The starting design is a nanobody (VHH) that sits across a strand and the neighboring helices of its target, a sequence from a Sulfolobus acidocaldarius iron-containing alcohol dehydrogenase. None of these binders has been made or tested, so all structures and binding effects are predictions.

Target: MEIKEHIINLPKHIYTGYGILDNFRNYLQTLNLPQPFLVITGPVIHQEIFSKRIEEHIKDFKYEVVIVNKSDLSEAEKVEDIARQKGIKTILGVGGGTVIDIAKFTAYKIDLSLIHI

Starting nanobody: QVQLQESGGGLVMTGGSLRLSCAVSGRTDSVNFVAWFRQAPGKEREFVSGMELYSGKTYSADSVKDRFTISRDKTKNTVYLQMNSLKPEDTAVYYCAASLTFNPLGYPDADQYHYWGQGTQVTVSS

Folding the sequences together gives this model.
């Protein structure tokens, strides 16, 4: 007797980078995920972390950056529309709370892989 | 949902200065990058200068980087282009453009921008 299966839509793959900033370029090259990336981040994390520590490591990758300020449907729809219009192939979430919510939603909605750091 | 309105164009003598304004309205918190492009008669639209609004980083074409400065009024949604030491070859229609994203490789390409102003004429006479 088979139990009825529940199907959950998930991103293709979820990759979490813990403590990898010093080797981030090599980590991304090893993953070999399709480009271009959409980097989703917040205003503070963009200025203090991404611009200072991450940008140099991904300068050889094709990517675009979007800033999210709120964890609401309007912001999520904006990001989804950008990802579709720009032909984004992988989501890169940089930040916490609001960023991860939007990044997960976008990756799930359009069936992309997600890198979270 | 984003509207751009340029102002400040006009006629100026060689060596003179002019300041262009780009008022950004609508969903202004969604705009990540604002750029100035120009188009001379018979030429393609070309990148002049741009600013990533959240970091404040600025970018300028080599031909203008020593003469033109892009800036922003933090209390208004307005981006400025200060043009000094103007030359006849600076004569063009100047356009303001906006993007919801920053593309570090693609920002000079007009095709990367979805929101455009109507343009303002700058004429530099001898």
């Amino acid at each position: 007797m088979e139990i009825k299966e529940h199907i959950i839509n998930l991103p293709k793959h979820i990759y979490t980078g813990y403590g990898i900033l010093d080797n981030f370029r090599n980590y991304l090259q090893t993953l070999n995920l399709p480009q271009p990336f959409l980097v989703i981040t917040g205003p503070v994390i963009h200025q203090e972390i991404f611009s200072k520590r991450i940008e140099e490591h991904i300068k050889d990758f094709k990517y675009e950056v979007v800033i999210v300020n709120k964890s609401d449907l309007s912001e999520a729809e904006k990001v989804e529309d950008i990802a579709r219009q720009k032909g984004i192939k992988t989501i890169l979430g940089v930040g916490g709370g609001t960023v991860i919510d939007i990044a997960k939603f976008t990756a799930y909605k359009i069936d992309l892989s997600l890198i979270h750091i | 949902q984003v509207q751009l309105q340029e102002s400040g164009g006009g006629l100026v003598m060689t060596g003179g200065s002019l300041r262009l304004s780009c008022a950004v309205s609508g969903r202004t918190d969604s705009v990540n990058f604002v750029a100035w492009f120009r188009q001379a008669p018979g030429k393609e639209r070309e990148f002049v200068s741009g600013m990533e609004l959240y970091s404040g980083k600025t970018y300028s074409a080599d031909s203008v980087k020593d003469r033109f400065t892009i800036s922003r009024d933090k209390t208004k949604n307005t981006v400025y282009l200060q043009m000094n030491s103007l030359k006849p070859e600076d004569t063009a229609v100047y356009y303001c453009a906006a993007s919801l994203t920053f593309n570090p490789l693609g920002y000079p390409d007009a095709d990367q921008y979805h929101y455009w102003g109507q343009g303002t004429q700058v004429t530099v006479s001898s």

Numbering is sequential along each chain, not by an antibody scheme. In CDR3, Phe102 pairs backbone to backbone with Val65 of the target strand, Thr101 and Asn103 hydrogen-bond to target Glu64, and Pro104 rests on target Tyr63. Leu100, Gln112 and His114 meet a target helix at Ile82, Lys86 and Gln85, respectively. CDR1 reaches the strand through Asn32, while CDR2 sets Glu52 against target His46, Tyr54 against target Pro43 and Ile67, and Lys57 against target Glu55. Each step alters the best nanobody so far, called the parent, and is compared with it.

The first step combines L100M and P104R, and predicted binding is weaker. Met100 touches target Ile82 as the leucine does. Arg104 leaves target Tyr63 for Glu55, and the binder's Lys57 loses its salt bridge there. The arginine may be competing for that acid, though the two substitutions are not separated.

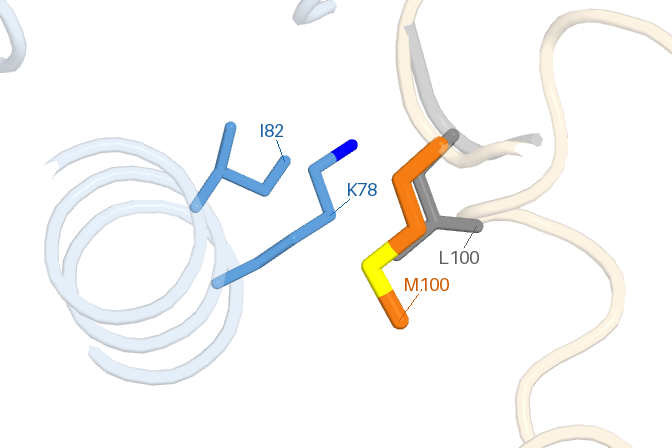
L100M beside target Lys78 and Ile82, with the old side chain gray, the new one orange and target residues blue. In every panel, a dashed line is a polar contact in that particular model; some don't hold up in repeat predictions, and the text doesn't count them.

Y54I with N103L comes out far behind in the prediction. The variant cannot be placed reliably, so only the parent's contacts offer clues. Leucine cannot supply Asn103's hydrogen bond to target Glu64, and isoleucine may cover target Pro43 and Ile67 less well than the ring.

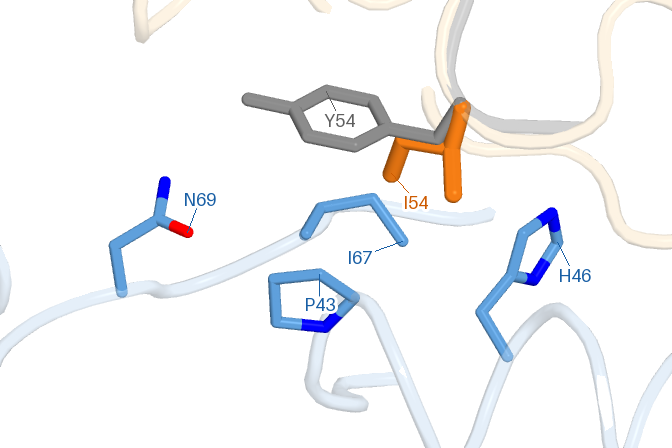
Y54I laid onto the parent's pose, near target Pro43, His46 and Ile67.

With K57Y and F102V, computed binding goes down sharply, leaving no dependable pose. Tyrosine lacks the charge to pair with target Glu55. Valine could in principle keep the backbone bond to target Val65, so its share of the damage is unclear.

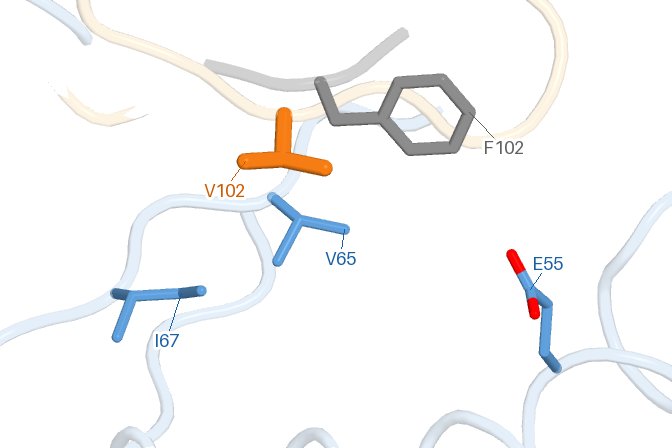
F102V with target Glu55, Val65 and Ile67.

P104N alone is disfavored by the calculation. Proline's packing on target Tyr63 gives way to hydrogen bonds with Tyr63 and Glu55, while the binder's Glu52 loses its bond to target His46. In this parent, the new polar contacts apparently do not repay the losses.

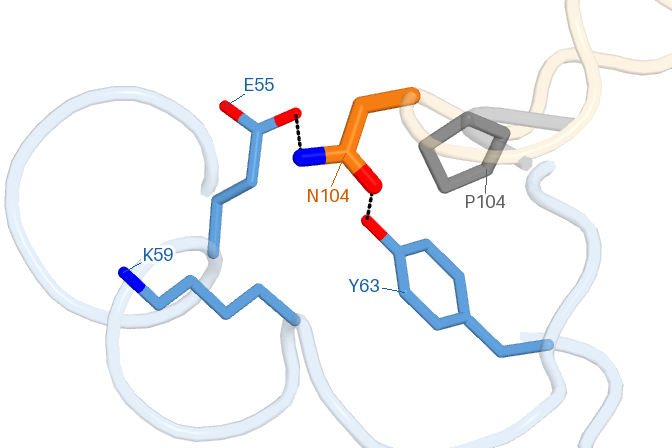
P104N among target Glu55, Lys59 and Tyr63.

K57V is predicted to be very harmful, and the binding mode becomes uncertain. A short hydrophobic side chain cannot form lysine's salt bridge with target Glu55. Since nothing else is substituted, this suggests that the charge pair matters.

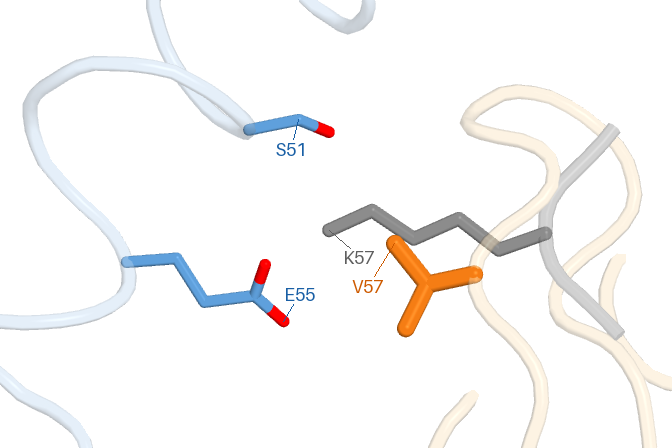
K57V next to target Ser51 and Glu55.

Pairing L100I with T101I makes predicted binding much weaker, with no trustworthy placement. Both original residues lie against target Ile82, and Thr101 also touches target Val65. Isoleucine keeps threonine's branching but replaces its hydroxyl with hydrocarbon, which probably costs the bond to target Glu64.

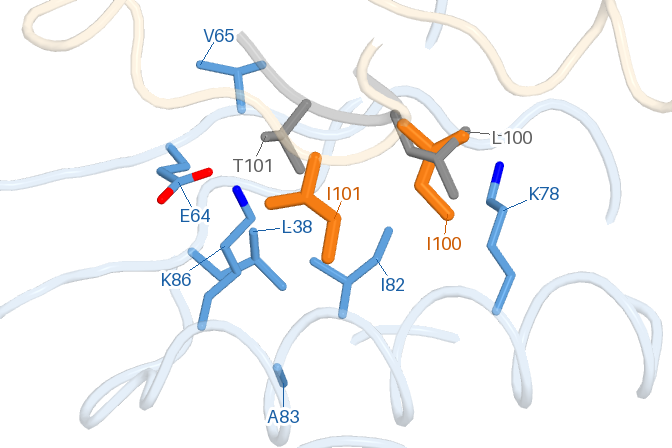
T101I and L100I overlaid on the parent's pose, around target Glu64, Val65 and Ile82.

T101K is strongly disfavored by the calculation. A positive charge near target Glu64 sounds attractive, but no clear complex emerges. Threonine hydrogen-bonds and packs between the target's strand and helix, and lysine is probably too long for that space.

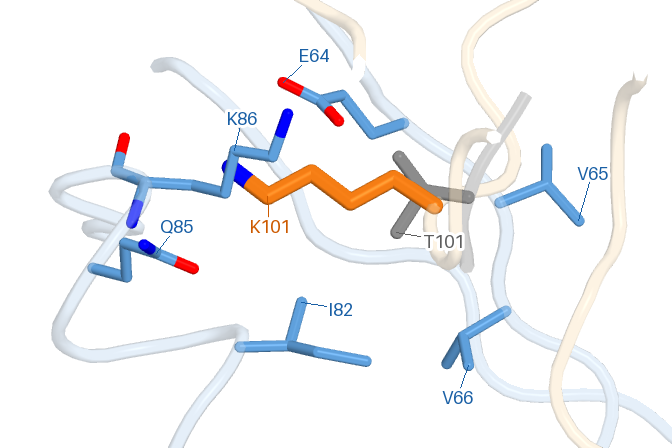
T101K laid onto the parent's pose, with target Glu64, Val65, Ile82 and Lys86.

For N32I plus T101R, computed binding goes far down and the pose is unresolved. Arginine may have the same size problem as lysine. Isoleucine also lacks the amide through which Asn32 can bond to the backbone of target Val65, so either substitution could contribute.

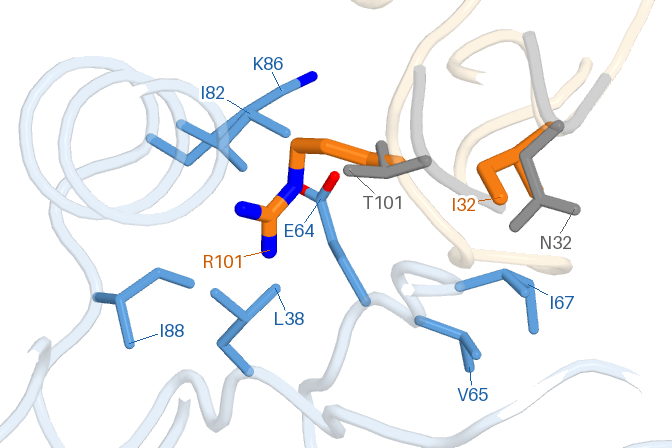
T101R and N32I superposed on the parent's pose, near target Glu64, Val65, Ile67 and Ile82.

S55L comes out far behind in the prediction, without a reliable pose. Ser55 only grazes target His46, so its contacts do not explain the drop. Crowding or a change in the shape of CDR2 is possible.

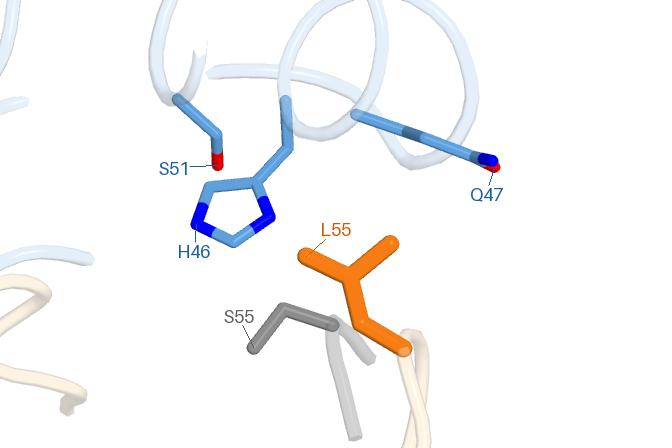
S55L alongside target His46, Gln47 and Ser51.

After N103H, predicted binding is weaker and the placement is doubtful. Asn103 both packs and hydrogen-bonds against target Glu64. Histidine can hydrogen-bond too, but its larger ring may fit poorly so close to the strand.

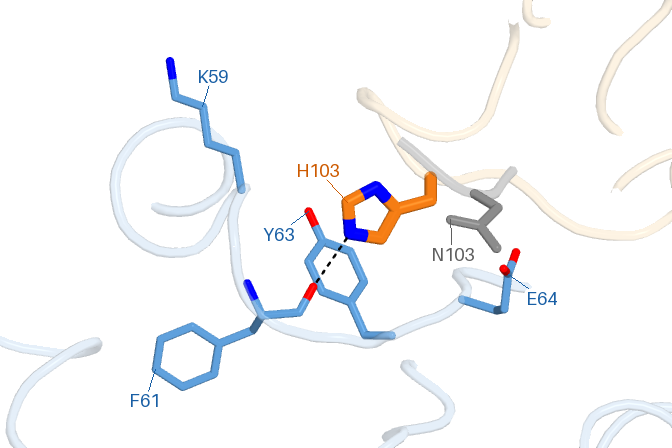
N103H with target Lys59, Phe61, Tyr63 and Glu64.

Y54L together with N103D is predicted to be very harmful, and the new contacts cannot be read with confidence. Aspartate would turn a hydrogen-bond donor into a negative charge beside target Glu64. Repulsion is a plausible cause, although leucine may also disturb packing on target Pro43 and Ile67.

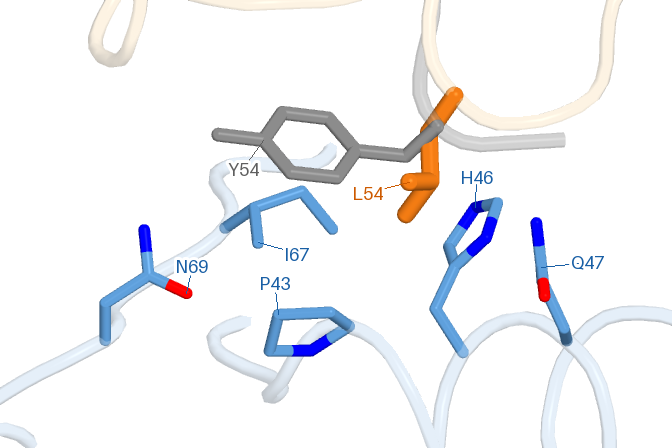
Y54L beside target Pro43, His46, Gln47 and Ile67.

The single substitution L100V is disfavored by the calculation, which settles on no firm pose. Valine is shorter than leucine and branches closer to the backbone, so it may struggle to reach target Ile82.

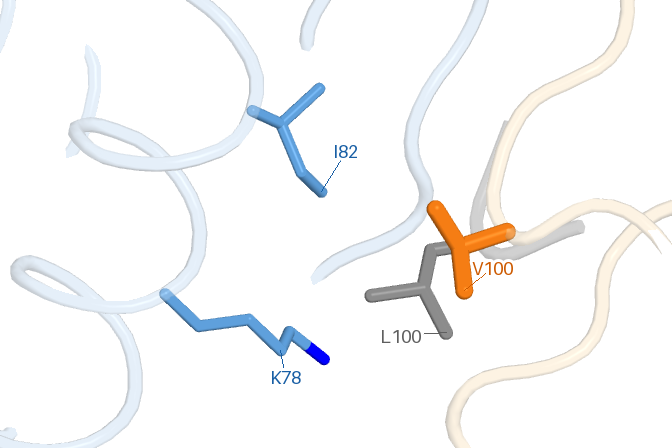
L100V near target Lys78 and Ile82.

N32L is predicted to be harmless, finishing about level with the parent. The hydrogen bond to the backbone of target Val65 is exchanged for packing on Val65 and Ile67, and the binder's Glu52 gains packing on target His46. It looks like an even trade, and the starting design remains the parent.

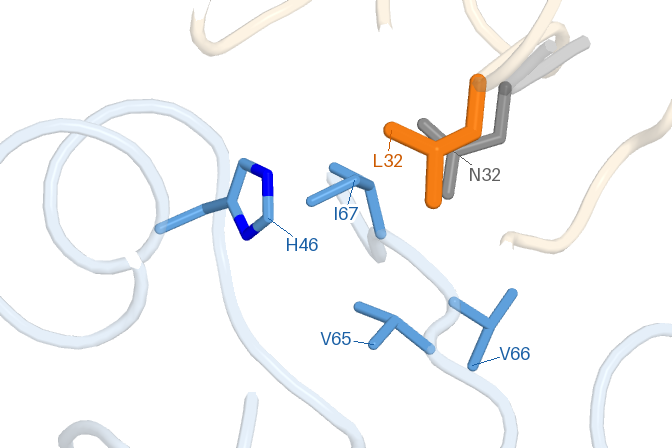
N32L with target His46, Val65 and Ile67.

With Y54N and H114D, computed binding goes up sharply. Where tyrosine only packs, Asn54 hydrogen-bonds to target His46 and the backbone of target Pro43, and its own backbone bonds to target Gln47. It still touches target Pro43 and Ile67, and now packs against His46 too. A small amide seems to let the loop reach polar groups that the ring leaves unused.

Asp114 keeps a hydrogen bond to target Gln85 but loses histidine's packing there, and the binder's Glu52 ends up near target Glu55, a like charge. The contacts point to position 54 as the source of the gain, though this step cannot establish that. Both substitutions are carried forward.

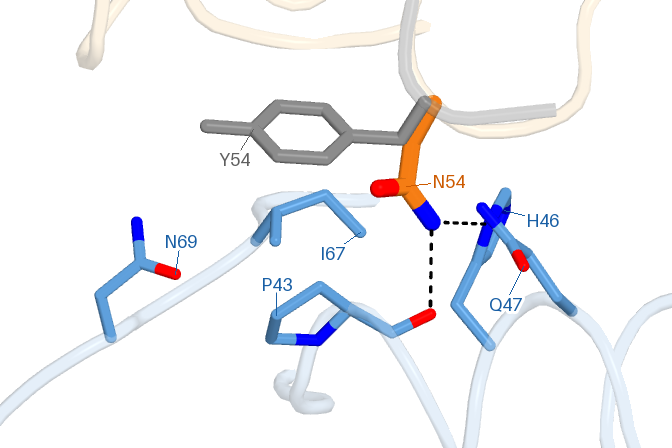
Y54N among target Pro43, His46, Gln47 and Ile67.

N103S with Q112A comes out ahead in the prediction. Ser103 bonds to the backbone of target Tyr63 in place of asparagine's contacts with Glu64. Ala112 retains the bond to target Lys86, which uses the binder's backbone and needs no long side chain. Elsewhere, Lys57 gains a bond to the backbone of target Ser51, Leu105 meets target Asp60, and Asn54 slips off target Ile67. Neither substitution can be credited alone, and both enter the parent.

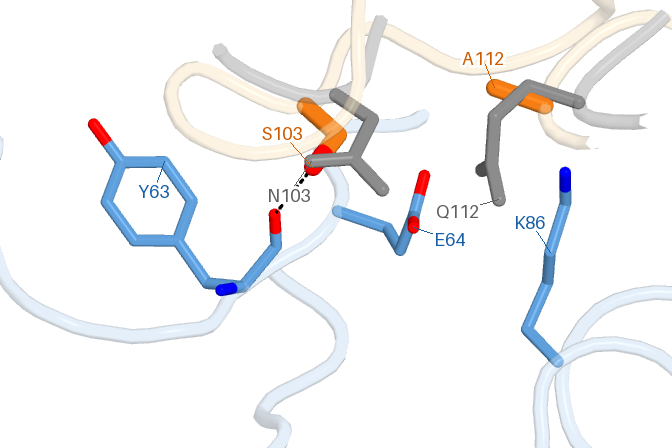
N103S and Q112A with target Tyr63, Glu64 and Lys86.

N54Y restores the original tyrosine, and predicted binding is much weaker. The ring lies on target Ile67, but the hydrogen bonds to target Pro43 and His46 disappear. A new salt bridge from Asp114 to target Lys86 and a bond from Ser103 to target Glu64 do not compensate. This isolates the value of Asn54, which stays.

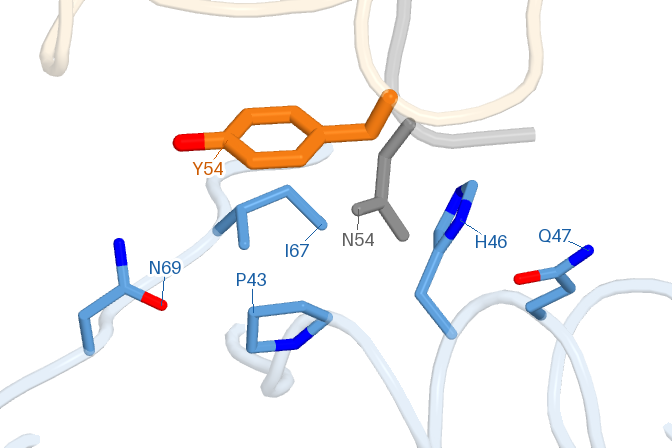
N54Y next to target Pro43, His46, Gln47 and Ile67.

P104N, now made in the current parent, is predicted to be helpful and is kept. Asn104 preserves proline's packing on target Tyr63 and bonds to the backbones of target Lys59, Phe61 and Tyr63. It also pairs main chain to main chain with that tyrosine, plausibly using the NH that proline lacks. Ser103 switches from target Tyr63 to Glu64 and Phe102 gains packing on target Val65, while the contacts with target Ser51 and Asp60 are lost. The same substitution is disfavored in the starting design, so the intervening changes, perhaps the smaller neighbor at 103, seem to let it sit differently.

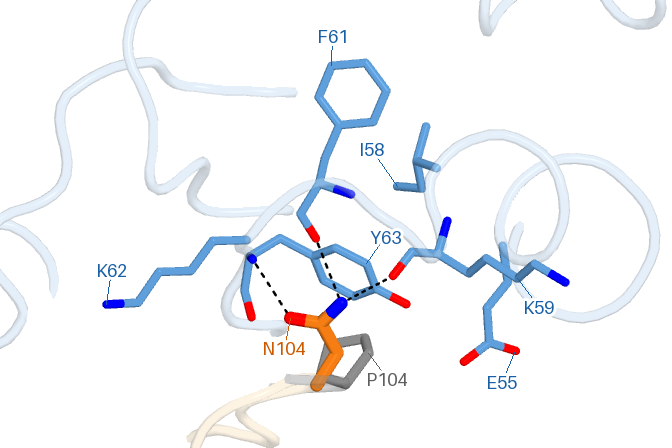
P104N surrounded by target Lys59, Phe61, Lys62 and Tyr63.

The best design overall carries Y54N, N103S, P104N, Q112A and H114D. It comes out far ahead of the start in the prediction, with a confidently modelled interface.

Final nanobody: QVQLQESGGGLVMTGGSLRLSCAVSGRTDSVNFVAWFRQAPGKEREFVSGMELNSGKTYSADSVKDRFTISRDKTKNTVYLQMNSLKPEDTAVYYCAASLTFSNLGYPDADAYDYWGQGTQVTVSS

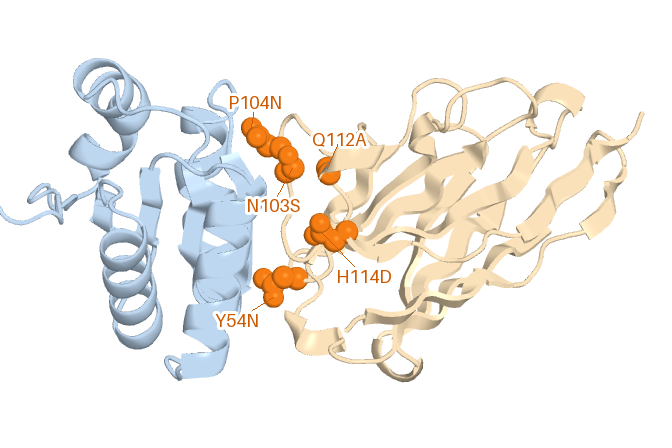
The whole final complex, with the target pale blue, the binder pale orange and side chains that differ from the start as orange spheres.

For this target, the predictions favor a CDR3 that follows the strand from Tyr63 to Val65, using backbone pairing at binder position 102 and compact polar side chains around it. That means threonine at 101, serine at 103 and asparagine at 104, the last helping only in the context of the other retained substitutions. In CDR2, they favor asparagine at 54 for hydrogen bonds around target Pro43 and His46, serine at 55, and lysine at 57 opposite target Glu55. Leucine at 100 suits target Ile82. There appears to be more latitude at binder positions 32 (asparagine or leucine), 112 (a backbone contact) and 114 (a polar partner for target Gln85).

The calculations argue against long charged residues at 101, leucine at 55, valine at 100 and loss of the charge at 57. Tyrosine at 54 falls well short of asparagine, and the variants with bulkier or acidic residues at 103 all fall behind, though only histidine is tried alone there.